Side-chain swaps in a minibinder against a Micromonosporaceae decarboxylase

The starting design is an 88-residue minibinder that lays a β-sheet and a helix against 2-oxo-4-hydroxy-4-carboxy-5-ureidoimidazoline decarboxylase from Micromonosporaceae. All structures and binding outcomes here are computed, not measured.

Target sequence, possibly one domain of the enzyme: MATISASGHTLDSFNTAPPDRAARDLLACCAVPAWASALVDRRPYPDLGVLLAVADAALAALSWEEVASALAAHPRIGERPAGADRESAWSRREQAGVADADTRTRAELAVANREYEARFGHLFLIFASGRTDTELLAAARRRLRNDDETERRVVHQELRRIARLRLERLLTDDPAESPVRGAVDPGGLRGAGGPGHG

Starting binder: MRYFLVIDFEKNSYLVKQTEEGKYILGLQMDSKGRIIPIDFAPSLNGRRYTEEEAEEYARKLIEEGEAESIEELSEKTYRSLLEWLAR

Predicted structure:
């Protein structure tokens, strides 16, 4: 069943948007122009399920060079981009599990990122949504032991998972509220003063 | 009847059905742009089409023996919508 939205992020809005706008929206999900162009060229899609299936098949078919080019658009795990743009907001939301990491864990993640990049020559990419800082650190250390071919396959799979989540967000109705362009999306909307329990 | 989108380790995508008797039917292969392509079994000397038995066995291996990179079960509605979309 197609998801309905009042905000212009609906499937209908995507299907009818000017090609350049539709492509930009897709690039925020995965920064590979050939992937975005292919999806735009096959509009309209009858429902979200079809779009997700086609998008994932197109992502699965990317060459390593295309996957690697997309990595540059992602922040390192443990780095929180500050921009007000959609992709930065999504990155902050995806990394919610690291937001409360203590200083030691953040330092260990930074070391793991550097070791990973030294070994493989590209950023450590991981689908971080729903994972804790401990799980992300363990994954980085475990994956450091993969050979190049295995790790490229894992990176490709993680990119597919990130892109799917972002595409779902782009095209689904937000039942709580519609996004409005503001100066900053705080990510942690409430509790700026810490209503915690002492 | 159950319906699946399956991606193999060579990055080919397939629409697969499973009958109530448990038989697999390898339906359609899609390229990276979502276009239907012929299902080929292409030896180095010559391509050939799958026999029905080879297609069923391949689908079974993908779904039951861990030979797929990913398996997603589809609702009948999504499966039908995808077929209609592919046919246009």
């Amino acid at each position: 069943m197609a998801t309905i939205s009042a905000s212009g992020h609906t499937l209908d809005s995507f299907n009818t948007a000017p090609p350049d706008r539709a492509a930009r929206d897709l690039l925020a999900c995965c920064a590979v122009p050939a992937w975005a162009s292919a999806l735009v060229d096959r509009r309209p899609y009858p429902d979200l399920g079809v779009l997700l299936a086609v998008a994932d098949a197109a992502l699965a078919a990317l060459s390593w060079e295309e996957v690697a080019s997309a990595l540059a658009a992602h922040p390192r795990i443990g780095e929180r981009p500050a921009g007000a743009d959609r992709e930065s907001a999504w990155s902050r939301r995806e990394q919610a599990g690291v937001a409360d990491a203590d200083t030691r864990t953040r330092a260990e993640l930074a070391v793991a990122n550097r070791e990973y990049e030294a070994r493989f020559g590209h950023l450590f990419l991981i689908f971080a949504s729903g994972r804790t800082d401990t799980e992300l650190l363990a994954a980085a250390r475990r994956r450091l032991r993969n050979d190049d071919e295995t790790e490229r396959r894992v990176v490709h799979q993680e990119l597919r998972r990130i892109a799917r989540l972002r595409l779902e967000r782009l095209l689904t109705d937000d039942p709580a509220e519609s996004p409005v362009r503001g100066a900053v999306d705080p990510g942690g909307l409430r509790g700026a003063g810490g209503p915690g329990h002492g | 009847m159950r319906y699946f989108l399956v991606i193999d380790f060579e990055k080919n995508s397939y629409l697969v059905k499973q009958t109530e008797e448990g038989k697999y039917i390898l339906g359609l292969q899609m390229d990276s742009k979502g276009r239907i392509i012929p299902i080929d079994f292409a030896p180095s000397l010559n391509g050939r089409r799958y026999t029905e038995e080879e297609a069923e066995e391949y689908a079974r291996k993908l779904i039951e023996e861990g030979e797929a990179e990913s398996i997603e079960e589809l609702s009948e509605k999504t499966y039908r919508s995808l077929l209609e979309w592919l046919a246009r």

The binder's strands 1 and 2 rest L5, I7 and K11 on an alanine-rich target helix, at A53, A60 and A61. From strand 5, E69 and E72 form salt bridges with the target's R160 and R164. Helix 2 of the binder runs past the target's D47, G49 and V50, setting W85 among target residues R42, Y45, P46, V50 and V54. Each round alters the parent sequence, meaning the best design so far.

Round 1. In the K11→Q and R88→E variant, the predicted interaction is weakened. On strand 2, Q11 still touches the target's A60 but loses lysine's contact with A61 and hydrogen bond to H156. At the binder's tail, R88 hydrogen-bonds to the backbone of target R42 and P44, whereas E88 finds no lasting partner. Either loss could matter, and the parent stays.

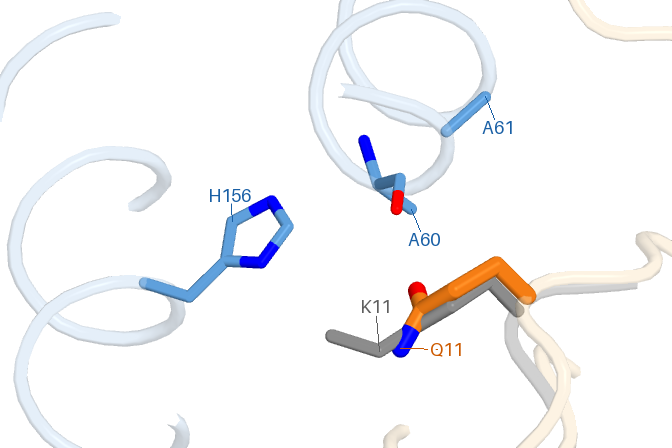
K11→Q beside target A60, A61 and H156, with the old side chain gray, the new one orange and target residues blue. Each close-up shows one of several predicted models, with close polar atoms joined by dashes; a bond that most other predictions lack is treated as absent in the text.

Round 2. Carrying I7→Q and E72→W, the binder is predicted to bind worse than its parent. Position 7, on strand 1, trades nonpolar contact with target A60 for a hydrogen bond to R160. W72 lies against the target's R164 but cannot form glutamate's salt bridge. The new contacts apparently do not repay the losses, and both swaps are dropped.

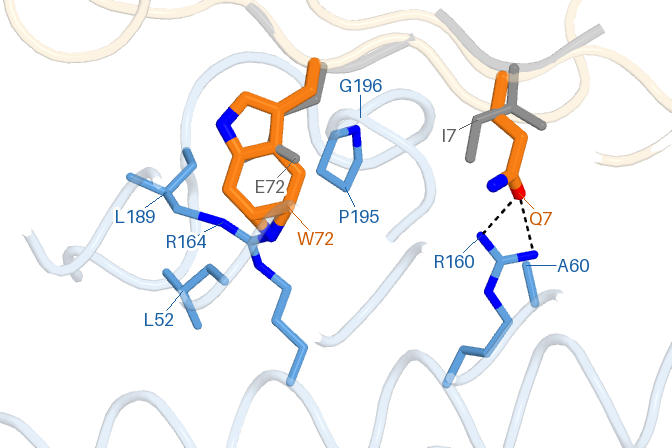
E72→W and I7→Q near target A60, R160 and R164, with the old binder overlaid on the new pose.

Round 3. Once S13→Y and K77→E are introduced, the modelled binder holds the target more loosely. On strand 2, tyrosine rests on target A57, which serine only grazes. On helix 2, however, lysine's salt bridge with target D47 disappears. Placing an acid near that aspartate may outweigh the added packing. Neither swap is kept.

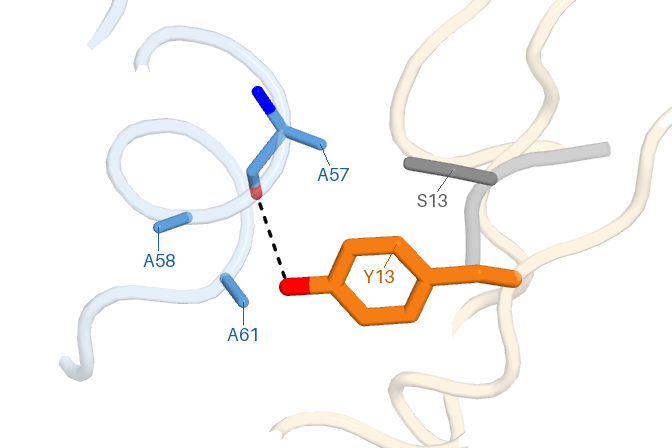
S13→Y beside target A57, A58 and A61.

Round 4. As for S81→G with L82→N, both in helix 2, predicted binding is far looser. Glycine gives up serine's hydrogen bond to target D47, and N82 sets a polar amide against target V50 in place of leucine. The binder's G34 also loses its backbone hydrogen bond to target R42. Glycine tends to destabilize helices, which may add to the damage. The parent stands.

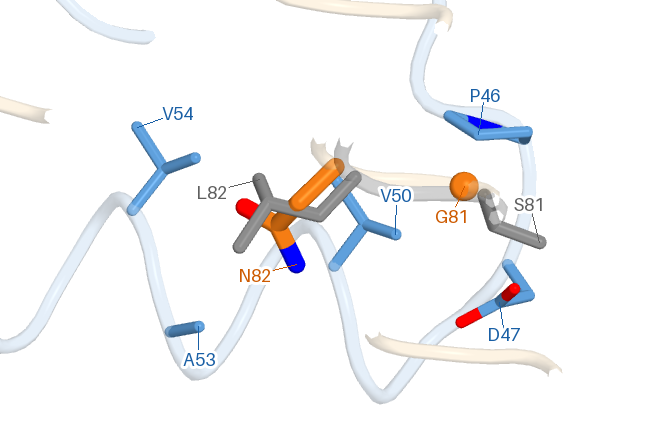
L82→N and S81→G near target P46, D47, V50, A53 and V54.

Round 5. Should the binder carry S81→V and R88→Q, its predicted affinity falls sharply. The complex cannot be placed reliably, so there are no new contacts to interpret. Valine lacks the hydroxyl that bonds to target D47, and glutamine may not reach the backbone as R88 does. Both variants at position 81 fare badly, hinting that serine matters, though neither isolates it. The pair is discarded.

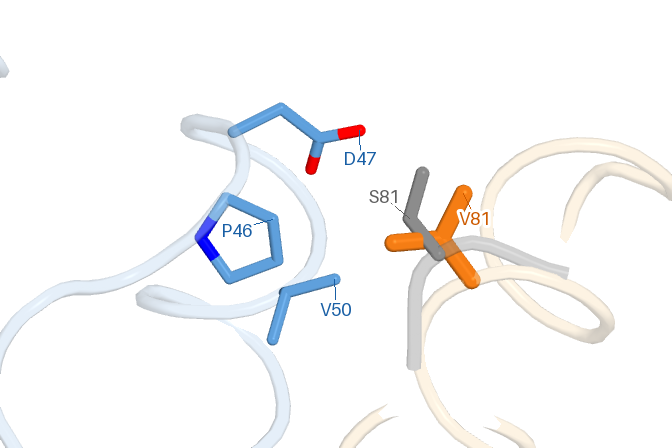
S81→V near target P46, D47 and V50.

Round 6. Given K77→F and W85→I, the model expects greatly diminished binding, again without a trustworthy arrangement. Phenylalanine cannot replace the salt bridge to target D47. Isoleucine, short and branched, may be unable to cover the patch from target R42 to V54 as tryptophan does. The parent is unchanged.

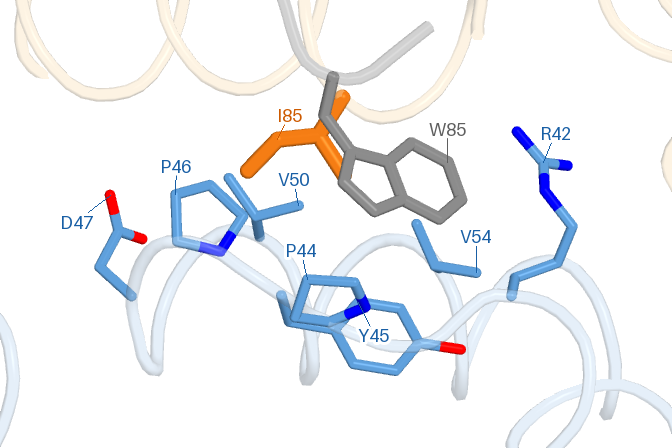
W85→I overlaid on the earlier design's pose, near target R42, Y45, P46, V50 and V54.

Round 7. In the L5→Y and T78→Q variant, the computed interaction is much weakened. On strand 1, Y5 keeps leucine's contact with target A53 and adds a hydrogen bond to its backbone. On helix 2, Q78 loses threonine's fit against target G49. A longer side chain may suit that close approach poorly, but the contacts do not explain so large a drop. Both swaps are set aside.

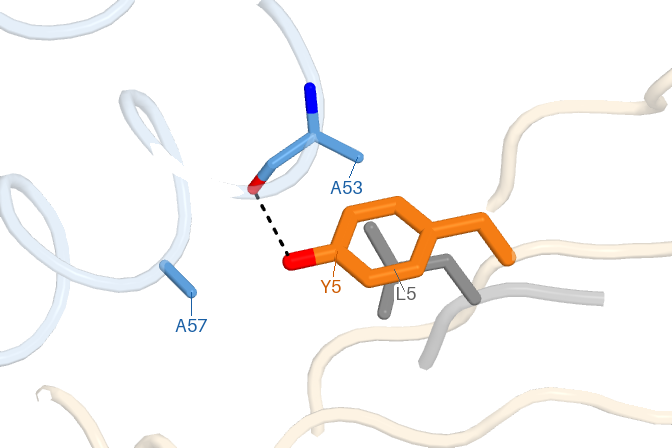
L5→Y beside target A53 and A57.

Round 8. Carrying L5→F and W85→F, the binder is predicted to bind better than its parent. F5 extends across target A53 to A57, plausibly because a flat ring covers small alanines well. F85 retains tryptophan's packing but loses its hydrogen bonds to the backbone of target R42 and P44. Elsewhere, binder I7 gains contact with target D56 and binder L82 with A53, while G34 loses its bond to R42. Broader packing may explain the gain, and this variant becomes the parent sequence.

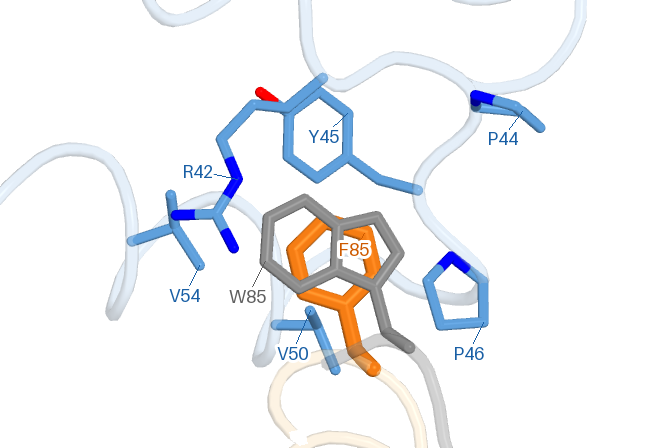
W85→F among target R42, P44, Y45, P46, V50 and V54.

Round 9. Once K11→N and K23→L are made, the modelled binder holds the target more tightly. In the current parent, K11 touches target A60 and A61 and hydrogen-bonds to the A60 backbone. N11 keeps contact with A60 and bonds to H156 instead, which glutamine does not do in round 1. Position 23, on strand 3, has no persistent target contact before or after, so any effect is presumably indirect. Other contacts shift both ways, leaving the cause uncertain. Both swaps enter the parent sequence.

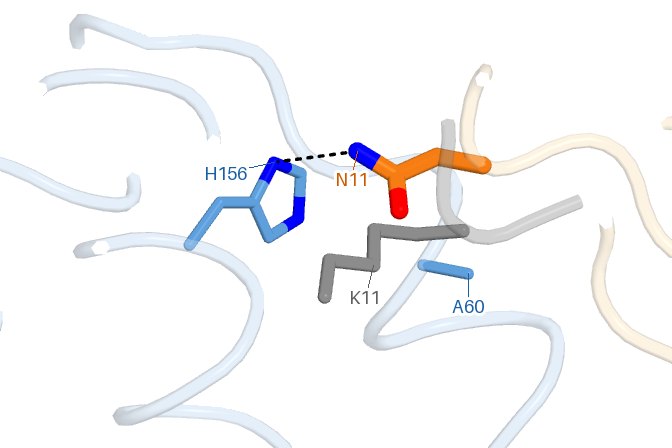
K11→N beside target A60 and H156, with the old binder overlaid on the new pose.

Round 10. As for F9→Y with L82→A, predicted binding is much like the parent's. Either ring at loop position 9 only brushes target R153. A82 loses most of leucine's contact with target V50, while binder S81 settles against P46. Leucine's bulk thus seems dispensable here, suggesting that round 4 suffers from asparagine's polarity or the glycine. The parent is retained.

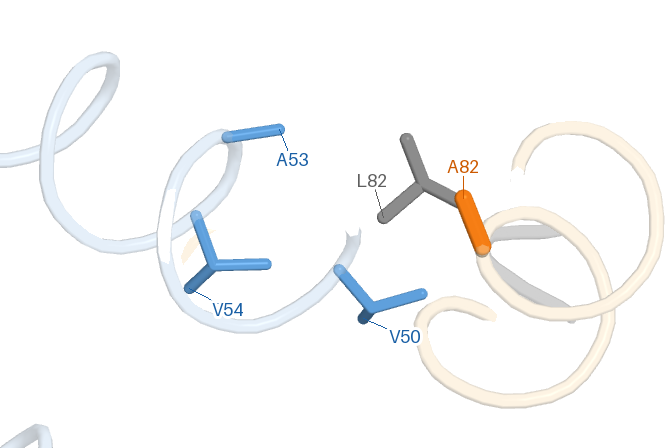
L82→A near target V50, A53 and V54.

Round 11. Should the binder carry E69→D and F85→W, its predicted affinity holds about steady. D69 keeps the salt bridge with target R160 and adds a hydrogen bond to Q157. W85 restores the bonds to the target backbone at R42 and P44. With no evident benefit from them, F5 looks the likelier source of round 8's gain, though it is never tested alone. Neither swap is adopted.

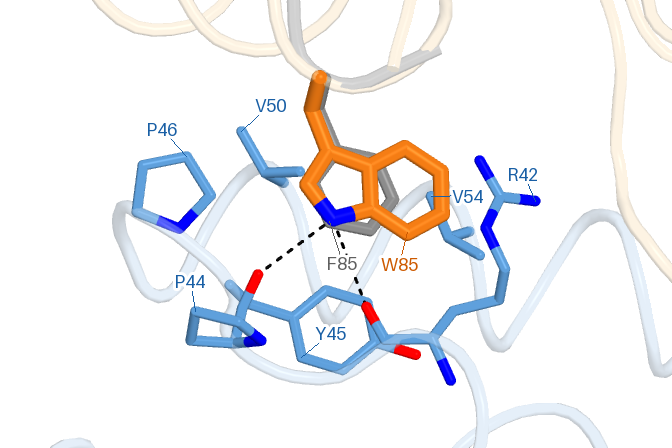
F85→W among target R42, P44, Y45, P46, V50 and V54, with the old binder overlaid on the new pose.

Round 12. Given E69→Q and E72→A, the model expects essentially unaltered binding. Both strand 5 salt bridges vanish: Q69 hydrogen-bonds to target R160 instead, helped by binder S70, and A72 no longer engages R164. These charge pairs appear optional, so round 2's decline more likely reflects Q7 or tryptophan's bulk. The parent stays.

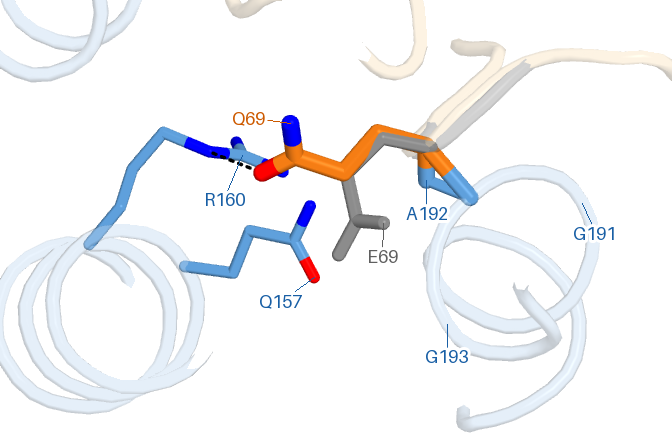
E69→Q near target Q157 and R160, with the old binder overlaid on the new pose.

Round 13. In the E10→K and F85→Y variant, the predicted interaction is roughly preserved. Loop residue E10 only skims target R153, so lysine has little contact to lose. Y85 packs as phenylalanine does and adds a hydrogen bond to the target's R42 backbone, again with no clear reward. Neither is carried forward.

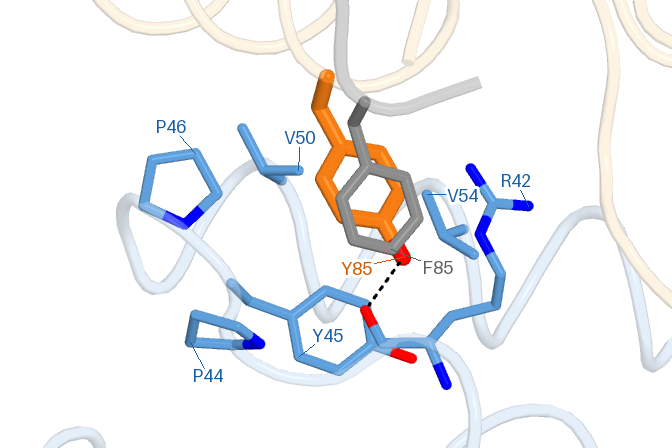
F85→Y among target R42, P44, Y45, P46, V50 and V54.

Round 14. Carrying G34→A and F85→M, the binder is predicted to bind about as its parent does. Position 34, on strand 4, stays at the fringe of target A38. M85 keeps contact with target R42, Y45 and V50 and makes a backbone hydrogen bond to R42, but releases P46 and V54. New contacts with target R153, Q157 and R161 may compensate. A ring seems not strictly necessary at 85. The parent remains.

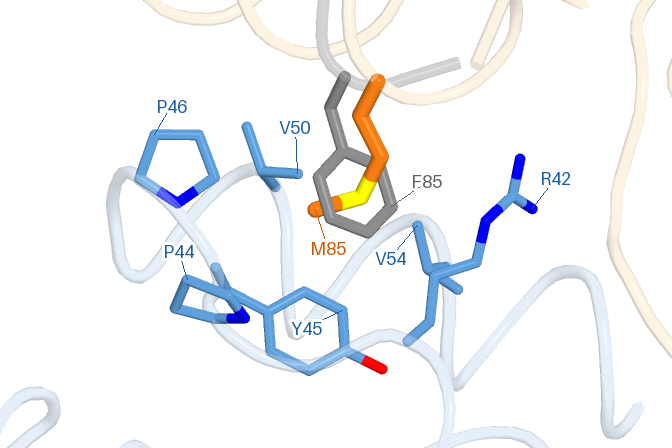
F85→M among target R42, P44, Y45, P46, V50 and V54.

Round 15. Once E69→D and F85→H are in place, the modelled binder holds the target about as before. D69 forms salt bridges with target R161 as well as R160, though binder E72 now sits near the like-charged target D56. H85 hydrogen-bonds to the R42 backbone and, like methionine, gives up P46 and V54. Gains and losses may cancel, and the parent is kept.

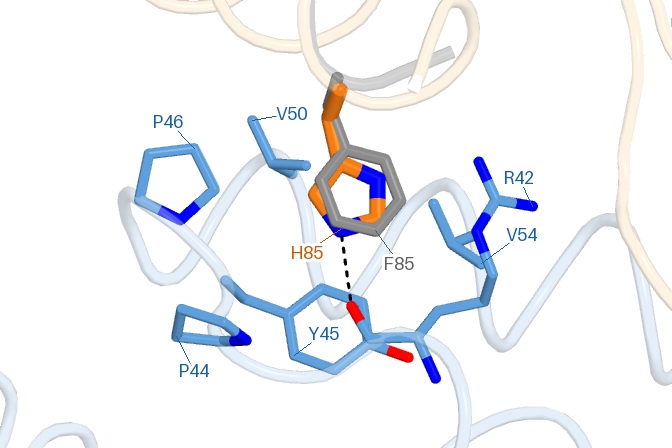
F85→H among target R42, P44, Y45, P46, V50 and V54.

The best design comes from round 9 and carries L5→F, K11→N, K23→L and W85→F. It is predicted to bind far better than the start, with a confidently modelled interface.

Final binder: MRYFFVIDFENNSYLVKQTEEGLYILGLQMDSKGRIIPIDFAPSLNGRRYTEEEAEEYARKLIEEGEAESIEELSEKTYRSLLEFLAR

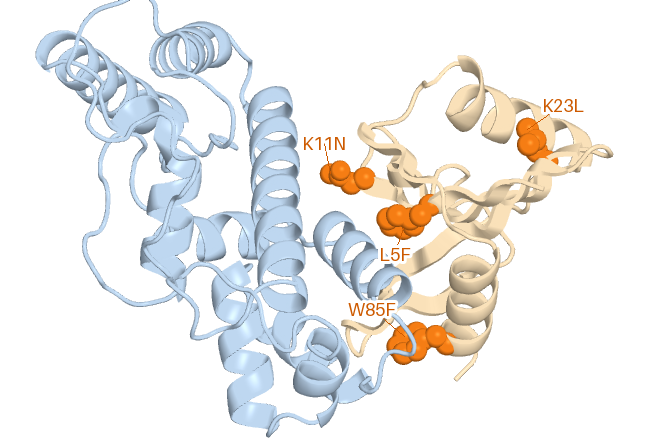
The final complex, with the target pale blue, the binder pale orange and side chains that differ from the start as orange spheres.

For this target, the predictions favor nonpolar cover of the helix from V50 to A61, supplied by binder F5, I7, M30 and I36, with N11 hydrogen-bonding to H156 at the edge. Binder position 85 suits a ring or a long flexible side chain against target R42, Y45 and V50. Phenylalanine, tryptophan, tyrosine, methionine and histidine all serve, and extra hydrogen bonds there bring no clear gain. Position 82 accepts leucine or alanine, while the acids at 69 and 72 are replaceable.

The predictions also favor leaving binder K77, T78, S81 and R88 alone near the target's P44 to G49 stretch, and avoiding tyrosine at 5, glutamine at 7 or 11, tryptophan at 72, asparagine at 82 and isoleucine at 85. Every swap was tested with a partner, so these cautions mark suspects rather than proven causes.